# Fitting a nanobody around a proline on an ArsR regulator

A proline sits in a helix of our target, an ArsR family transcriptional regulator from Actinomycetes. Its ring offers a small nonpolar surface amid serines, glutamines and arginines, and our binder, a nanobody, starts out wrapped around it. Every structure here, and every gain, loss or tie, is a computed estimate rather than a measurement.

Target: MDAEPGLAEAAQLFKVLGNESRLGLLQLIGAEPRTVGALVEATGMSQPLVSQHLRTLRQGGLVTASRAGKEVTYRLVDHHVAHVIADALIHVREPVAAESADETPSHSAQSEHKETA

Starting nanobody: EVQLVESGGGLVQPGGSLRLSCAASGFTISNYDMAWFRQAPGKEREFVAESRDEGSAKYGASVVGRFTMSRDDSKNTVYLQMNSLRAEDTAVYYCAAFIPGDYDPLSDYWGQGTLVTVSS

Numbering runs sequentially along each chain, with no antibody scheme. The proline is the target's P48, surrounded by the binder's D33, A35, F37, E50 and F98. Farther out, the binder's E44, D104 and D108 form salt bridges with the target's R22, R67 and R55, respectively.

Each round edits the current lead, the best design so far, and is judged against it. All edited residues belong to the binder.

## Round 1: D33Y and K58T

The predicted effect is neutral. In CDR1, tyrosine rests against the target's Q47, where aspartate met P48. In CDR2, K58 only grazes the target's S46, and threonine has no lasting contact. The binder's E50 gains a hydrogen bond to S46, but the changes add up to no clear advantage, and neither edit is kept.

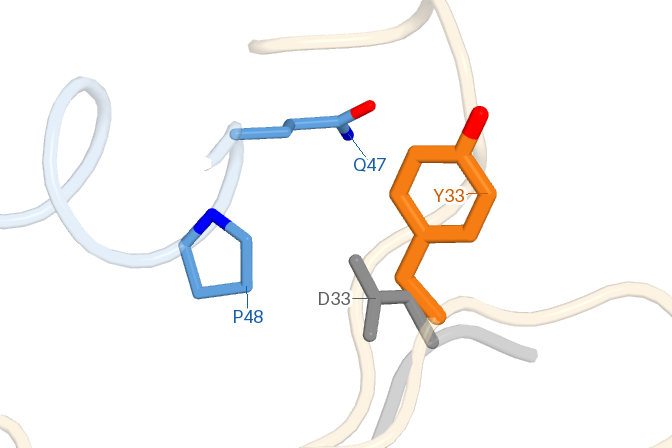
D33Y near the target's Q47 and P48, with the old side chain in gray, the new one in orange and target residues in blue. In every panel, a dashed line is a polar contact in that particular model; the text counts only contacts that most of the models share.

## Round 2: Y103G and D104N

These CDR3 edits have a positive predicted effect. Y103 lies against the target's V36 and Q47, whereas glycine makes a backbone hydrogen bond to the target's Y74. N104 gives up the salt bridge, only brushing R67 and V72. The binder's P105 now reaches the target's R58, and E50 bonds to S46.

Glycine's flexibility may let the loop settle closer, though the credit cannot be divided. Both edits enter the current lead.

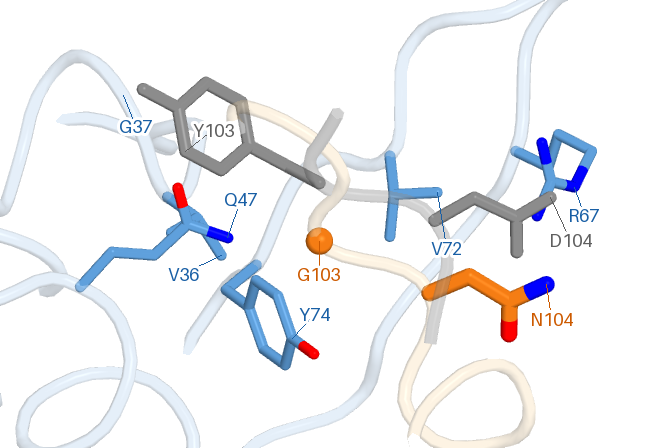
Y103G and D104N with the target's V36, Q47, R67, V72 and Y74.

## Round 3: A35I and N104Q

The predicted effect is strongly negative, and the model cannot place the binder reliably. In the current lead, CDR1's A35 touches the target's P48, so a branched isoleucine may crowd the ring. Glutamine also lengthens a side chain near R67 and V72. Either edit could be responsible.

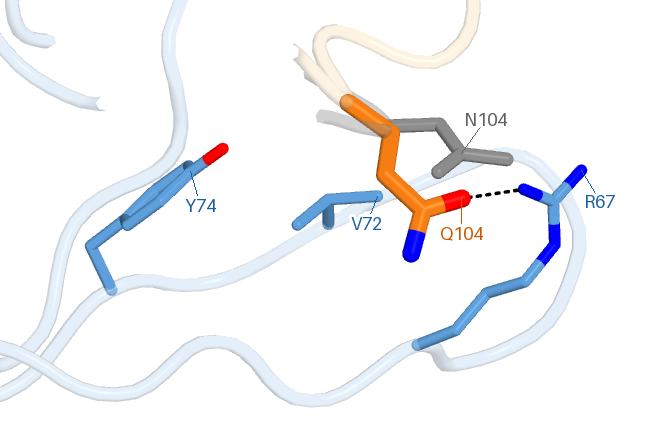
N104Q beside the target's R67, V72 and Y74.

## Round 4: A35P and F98M

This pair also has a large negative predicted effect, leaving no trustworthy complex. Both original residues touch the target's P48, and F98, in CDR3, also covers S51. Proline removes a backbone NH and may distort the binder, while methionine replaces a rigid ring with a flexible chain. Their costs cannot be separated.

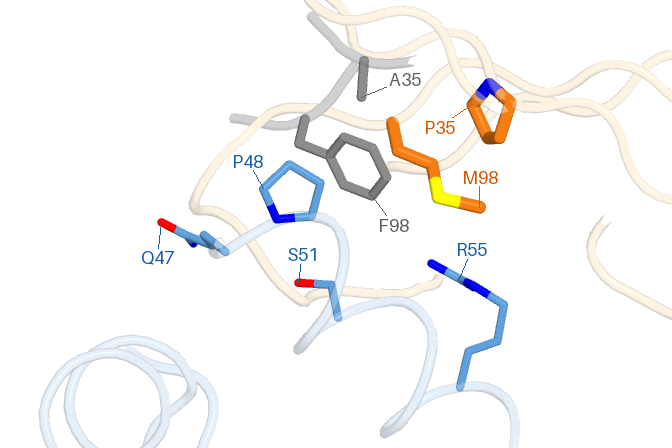
F98M and A35P around the target's Q47, P48, S51 and R55.

## Round 5: D33F and I99K

Here the predicted effect is positive. Phenylalanine covers both Q47 and P48 on the target, where aspartate reached only P48, and a nonpolar ring plausibly suits that surface better than a charge. In CDR3, lysine keeps isoleucine's backbone hydrogen bond to Q47.

The design improves despite losing a backbone hydrogen bond between the binder's P105 and the target's R55. Neither edit is tested alone, and both join the current lead.

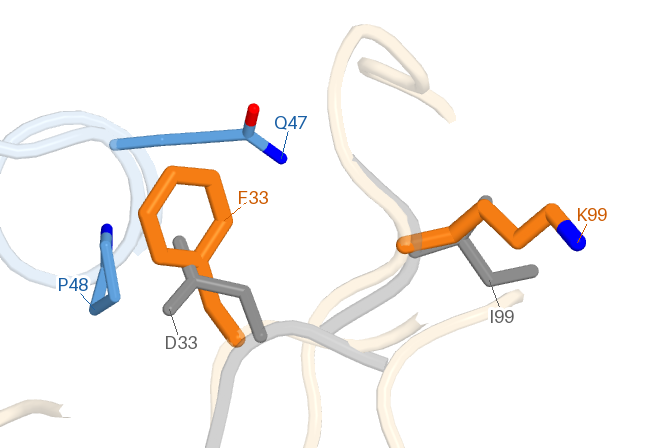
D33F and I99K next to the target's Q47 and P48.

## Round 6: P100T and P105M

Replacing these CDR3 prolines has a strongly negative predicted effect. P100 only skims the target's Q47, while P105 nestles against R58 and A65. Neither replacement holds a contact, and the binder's G101 loses its backbone hydrogen bond to Q47. Proline restricts the backbone, so one or both may help hold the loop in shape.

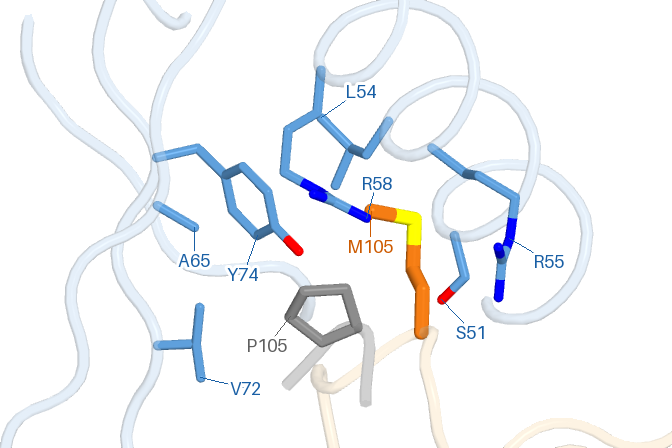
P105M among the target's S51, R55, R58, A65 and Y74.

## Round 7: F98V

The predicted effect of this single edit is negative. Valine touches the target's Q47 and P48 but loses phenylalanine's contact with S51. The binder's F37 picks up the target's L49, and P105 picks up S51, without making up the difference. Valine probably fills the space less well than the broad ring.

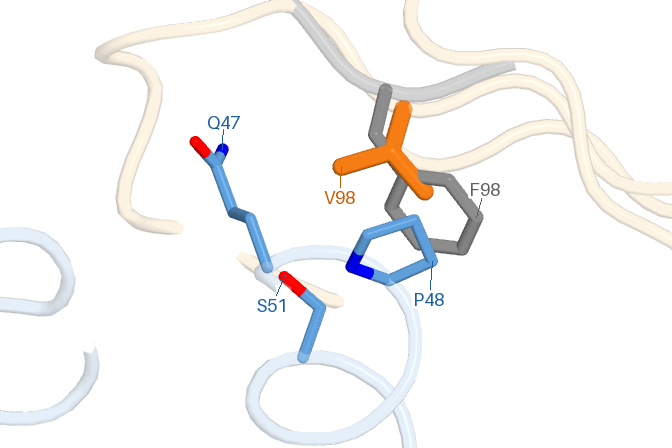
F98V with the target's Q47, P48 and S51.

## Round 8: F33I and E50K

Together these have a large negative predicted effect, and no dependable binding arrangement emerges. Isoleucine removes the aromatic face over the target's Q47 and P48. Lysine reverses the charge of a CDR2 residue beside S46 and P48, which may be unwelcome on an arginine-rich site. This round cannot tell the two apart.

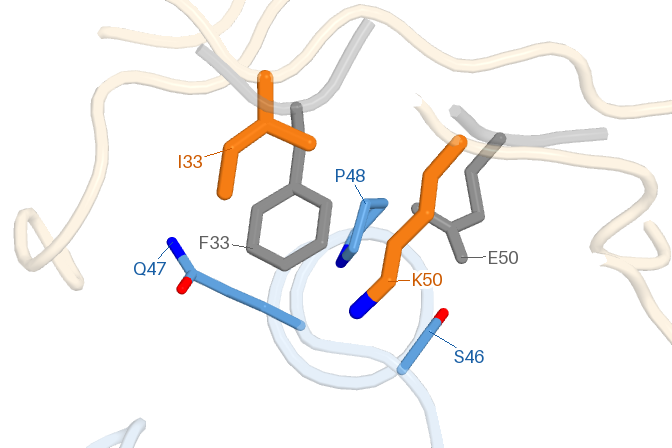
E50K and F33I near the target's S46, Q47 and P48.

## Round 9: F98Y and K99N

Again the predicted effect is strongly negative, with the binder's position left uncertain. Tyrosine adds a hydroxyl to the ring that meets the target's P48 and S51. Asparagine could in principle keep K99's bond to Q47, since it comes from the backbone, so the old contacts do not explain so large a drop.

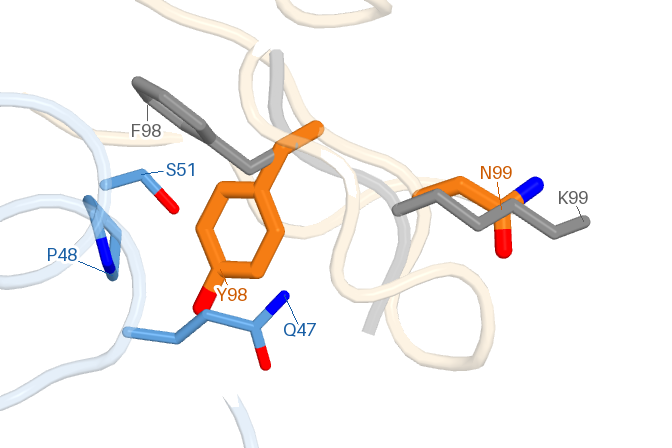
F98Y and K99N beside the target's Q47, P48 and S51.

## Round 10: F98L

On its own, leucine has a large negative predicted effect and yields no credible placement. It is hydrophobic but lacks the flat face that phenylalanine presents to the target's P48 and S51. Size alone cannot be the explanation, because the smaller valine does less harm.

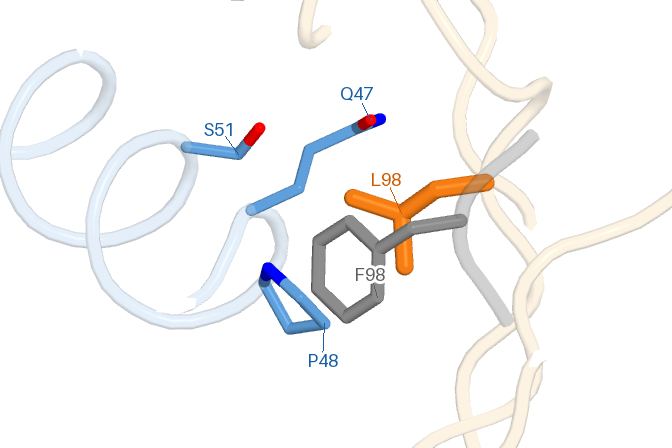
F98L with the target's Q47, P48 and S51.

## Round 11: F98Y

The predicted effect is negative. Tyrosine meets the target's P48 and S51 just as phenylalanine does, so the contacts leave the loss unexplained, though the hydroxyl may be awkward to accommodate. The drop is milder than in round 9, suggesting that K99N adds to the damage there.

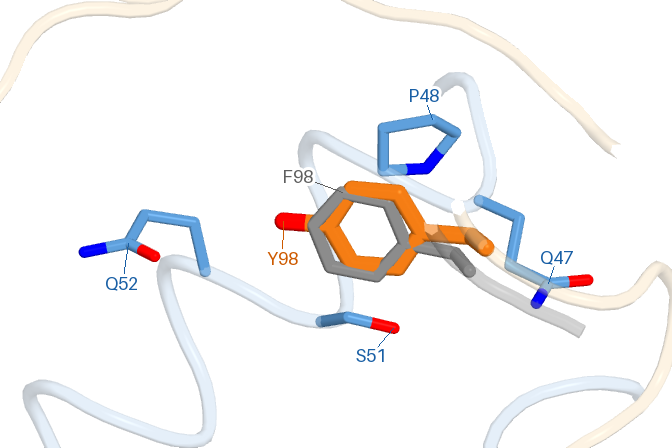
F98Y against the target's Q47, P48, S51 and Q52.

## Round 12: G101H and G103L

For this pair, the predicted effect is strongly negative, and the model finds no convincing complex. In the current lead, G101 and G103 make backbone hydrogen bonds to the target's Q47 and Y74, respectively. Bulky side chains could block that close approach or disfavor the bends that glycine allows.

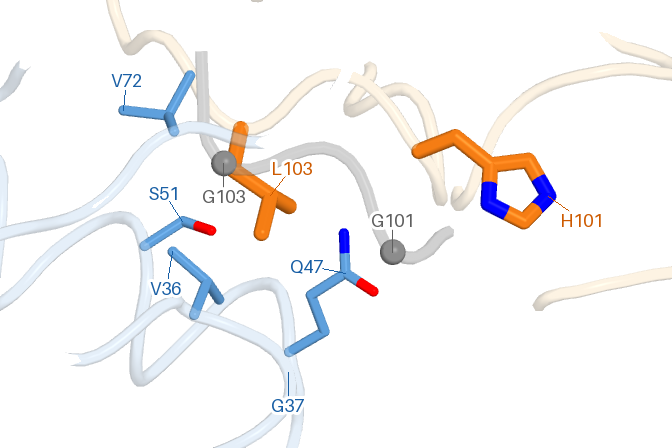
G103L and G101H near the target's V36, Q47, S51 and V72.

## Round 13: F33I and G103L

This combination has a negative predicted effect. Isoleucine preserves the contacts with the target's Q47 and P48. Leucine leans on V36 and Q47, as the original tyrosine does, and loses the backbone bond to Y74. The binder's framework gains contacts, F37 with L49 and F47 with S46, but the design still falls short.

A complex survives with both edits, which points to E50K and G101H as the likelier disruptors in rounds 8 and 12, without proving it.

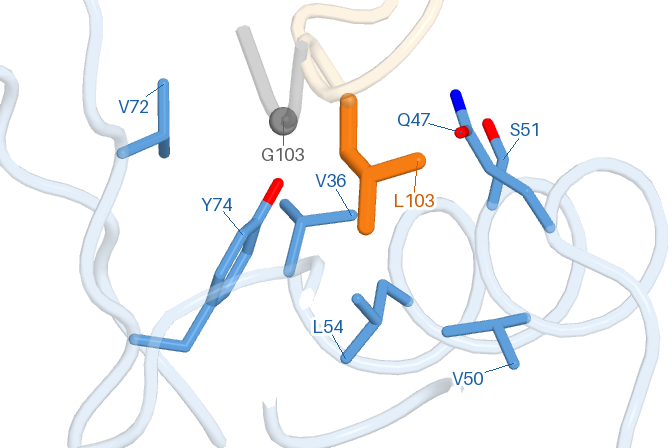
G103L among the target's V36, Q47, S51, V72 and Y74.

## Round 14: E50D

Shortening this side chain has a positive predicted effect. Glutamate rests against the target's S46 and P48 in the current lead, while aspartate hydrogen bonds to S46 and still touches P48. The binder's P105 also regains its backbone bond to R55.

The charge is unchanged, so the gain probably comes from fit, with the shorter acid better placed beside the serine. E50D becomes part of the current lead.

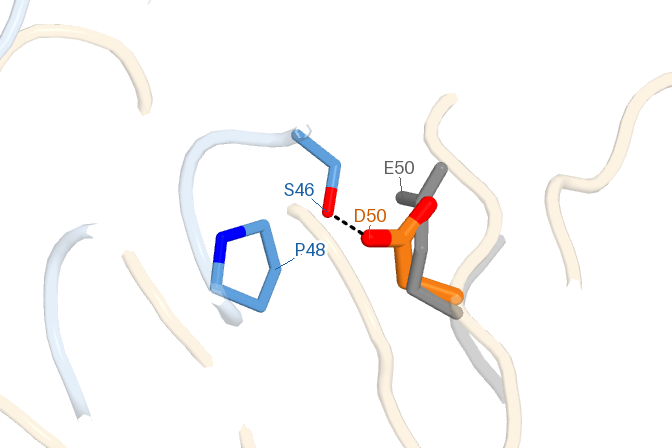
E50D beside the target's S46 and P48.

## Round 15: F98D

The predicted effect is negative. Aspartate keeps the contact with the target's P48 and adds hydrogen bonds to Q47 and S51, but the binder shifts. Its D102 bonds to the target's T35, and its F37 and F47 reach L49 and S46.

Meanwhile, the backbone bonds from G101 to Q47, G103 to Y74 and P105 to R55 all disappear. The new polar contacts seem a poor trade for the way CDR3 sits with phenylalanine.

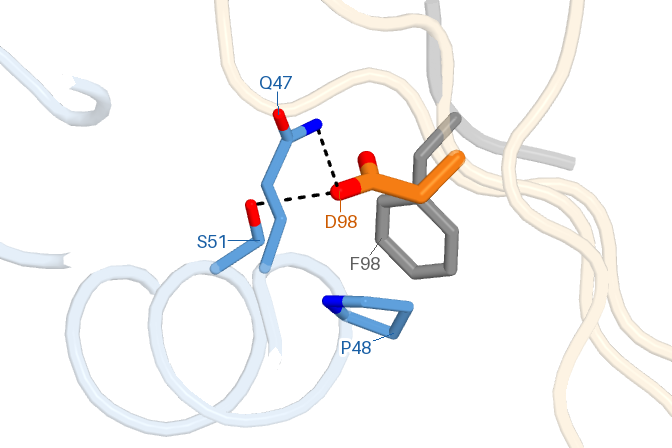
F98D with the target's Q47, P48 and S51.

## Round 16: K99G and G103S

These edits give a negative predicted effect. G99 retains the backbone bond to the target's Q47. S103 leaves Y74, instead bonding through its backbone to R67 and also to the backbone of the target's K70.

The binder's K58, F98 and D102 gain contacts with S46, Q52 and T35, respectively, but P105 loses its hold on the target's R55, R58 and A65. The loop appears to settle less favorably, and either edit could contribute.

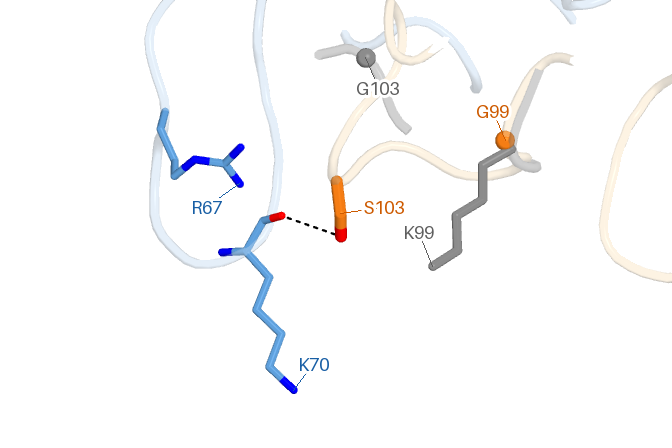
G103S and K99G with the target's R67 and K70, the old binder overlaid on the new pose.

## Round 17: F33Y and D108N

The predicted effect is neutral. Tyrosine covers the target's Q47 and P48 as phenylalanine does. In CDR3, N108 gives up the salt bridge to R55, and P105's backbone bond to that arginine goes too. Either these links matter little or tyrosine offsets their loss. The current lead stays as it is.

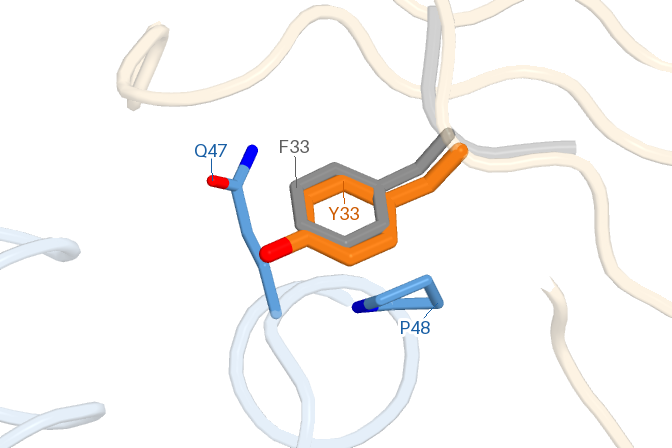
F33Y next to the target's Q47 and P48.

## The resulting design

The best design overall comes from round 14 and carries D33F, E50D, I99K, Y103G and D104N. Its predicted improvement over the start is large, though the modelled interface is only moderately confident.

Final nanobody: EVQLVESGGGLVQPGGSLRLSCAASGFTISNYFMAWFRQAPGKEREFVADSRDEGSAKYGASVVGRFTMSRDDSKNTVYLQMNSLRAEDTAVYYCAAFKPGDGNPLSDYWGQGTLVTVSS

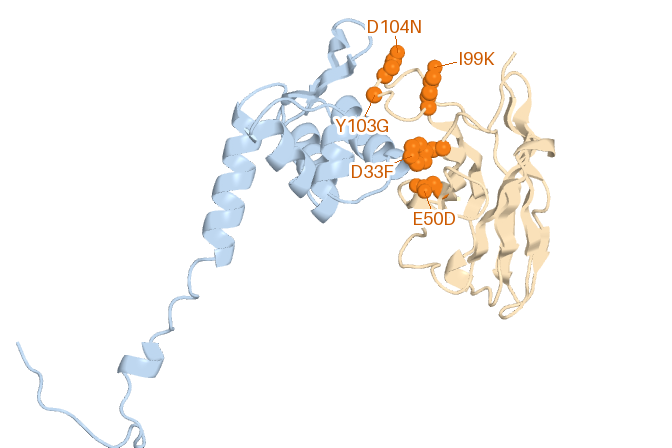
The whole final complex, with the target in pale blue, the binder in pale orange and side chains that differ from the start as orange spheres.

## What this target wants

The predictions favor a close, mostly nonpolar fit around the target's P48. Phenylalanine at binder position 98 is the clearest preference, since valine, leucine, tyrosine and aspartate each do worse as single edits. A short acid at 50 suits the target's S46. Paired edits suggest an aromatic ring at 33 and a small alanine at 35.

In CDR3, they favor backbone hydrogen bonds from positions 99 and 101 to the target's Q47, and from 103 to Y74. Glycines at 101 and 103 and prolines at 100 and 105 appear to support that shape, again judging from paired edits. The salt bridges at 104 and 108 look more negotiable. The binder's framework residues F37, E44, F47 and W110 also contact the target but remain untested.

The modelled outcomes argue against replacing F98 and, more tentatively, against bulk at 35 or at the loop's glycines, or a positive charge at 50. Extra contacts are not predicted to help when they come at the cost of CDR3's fit.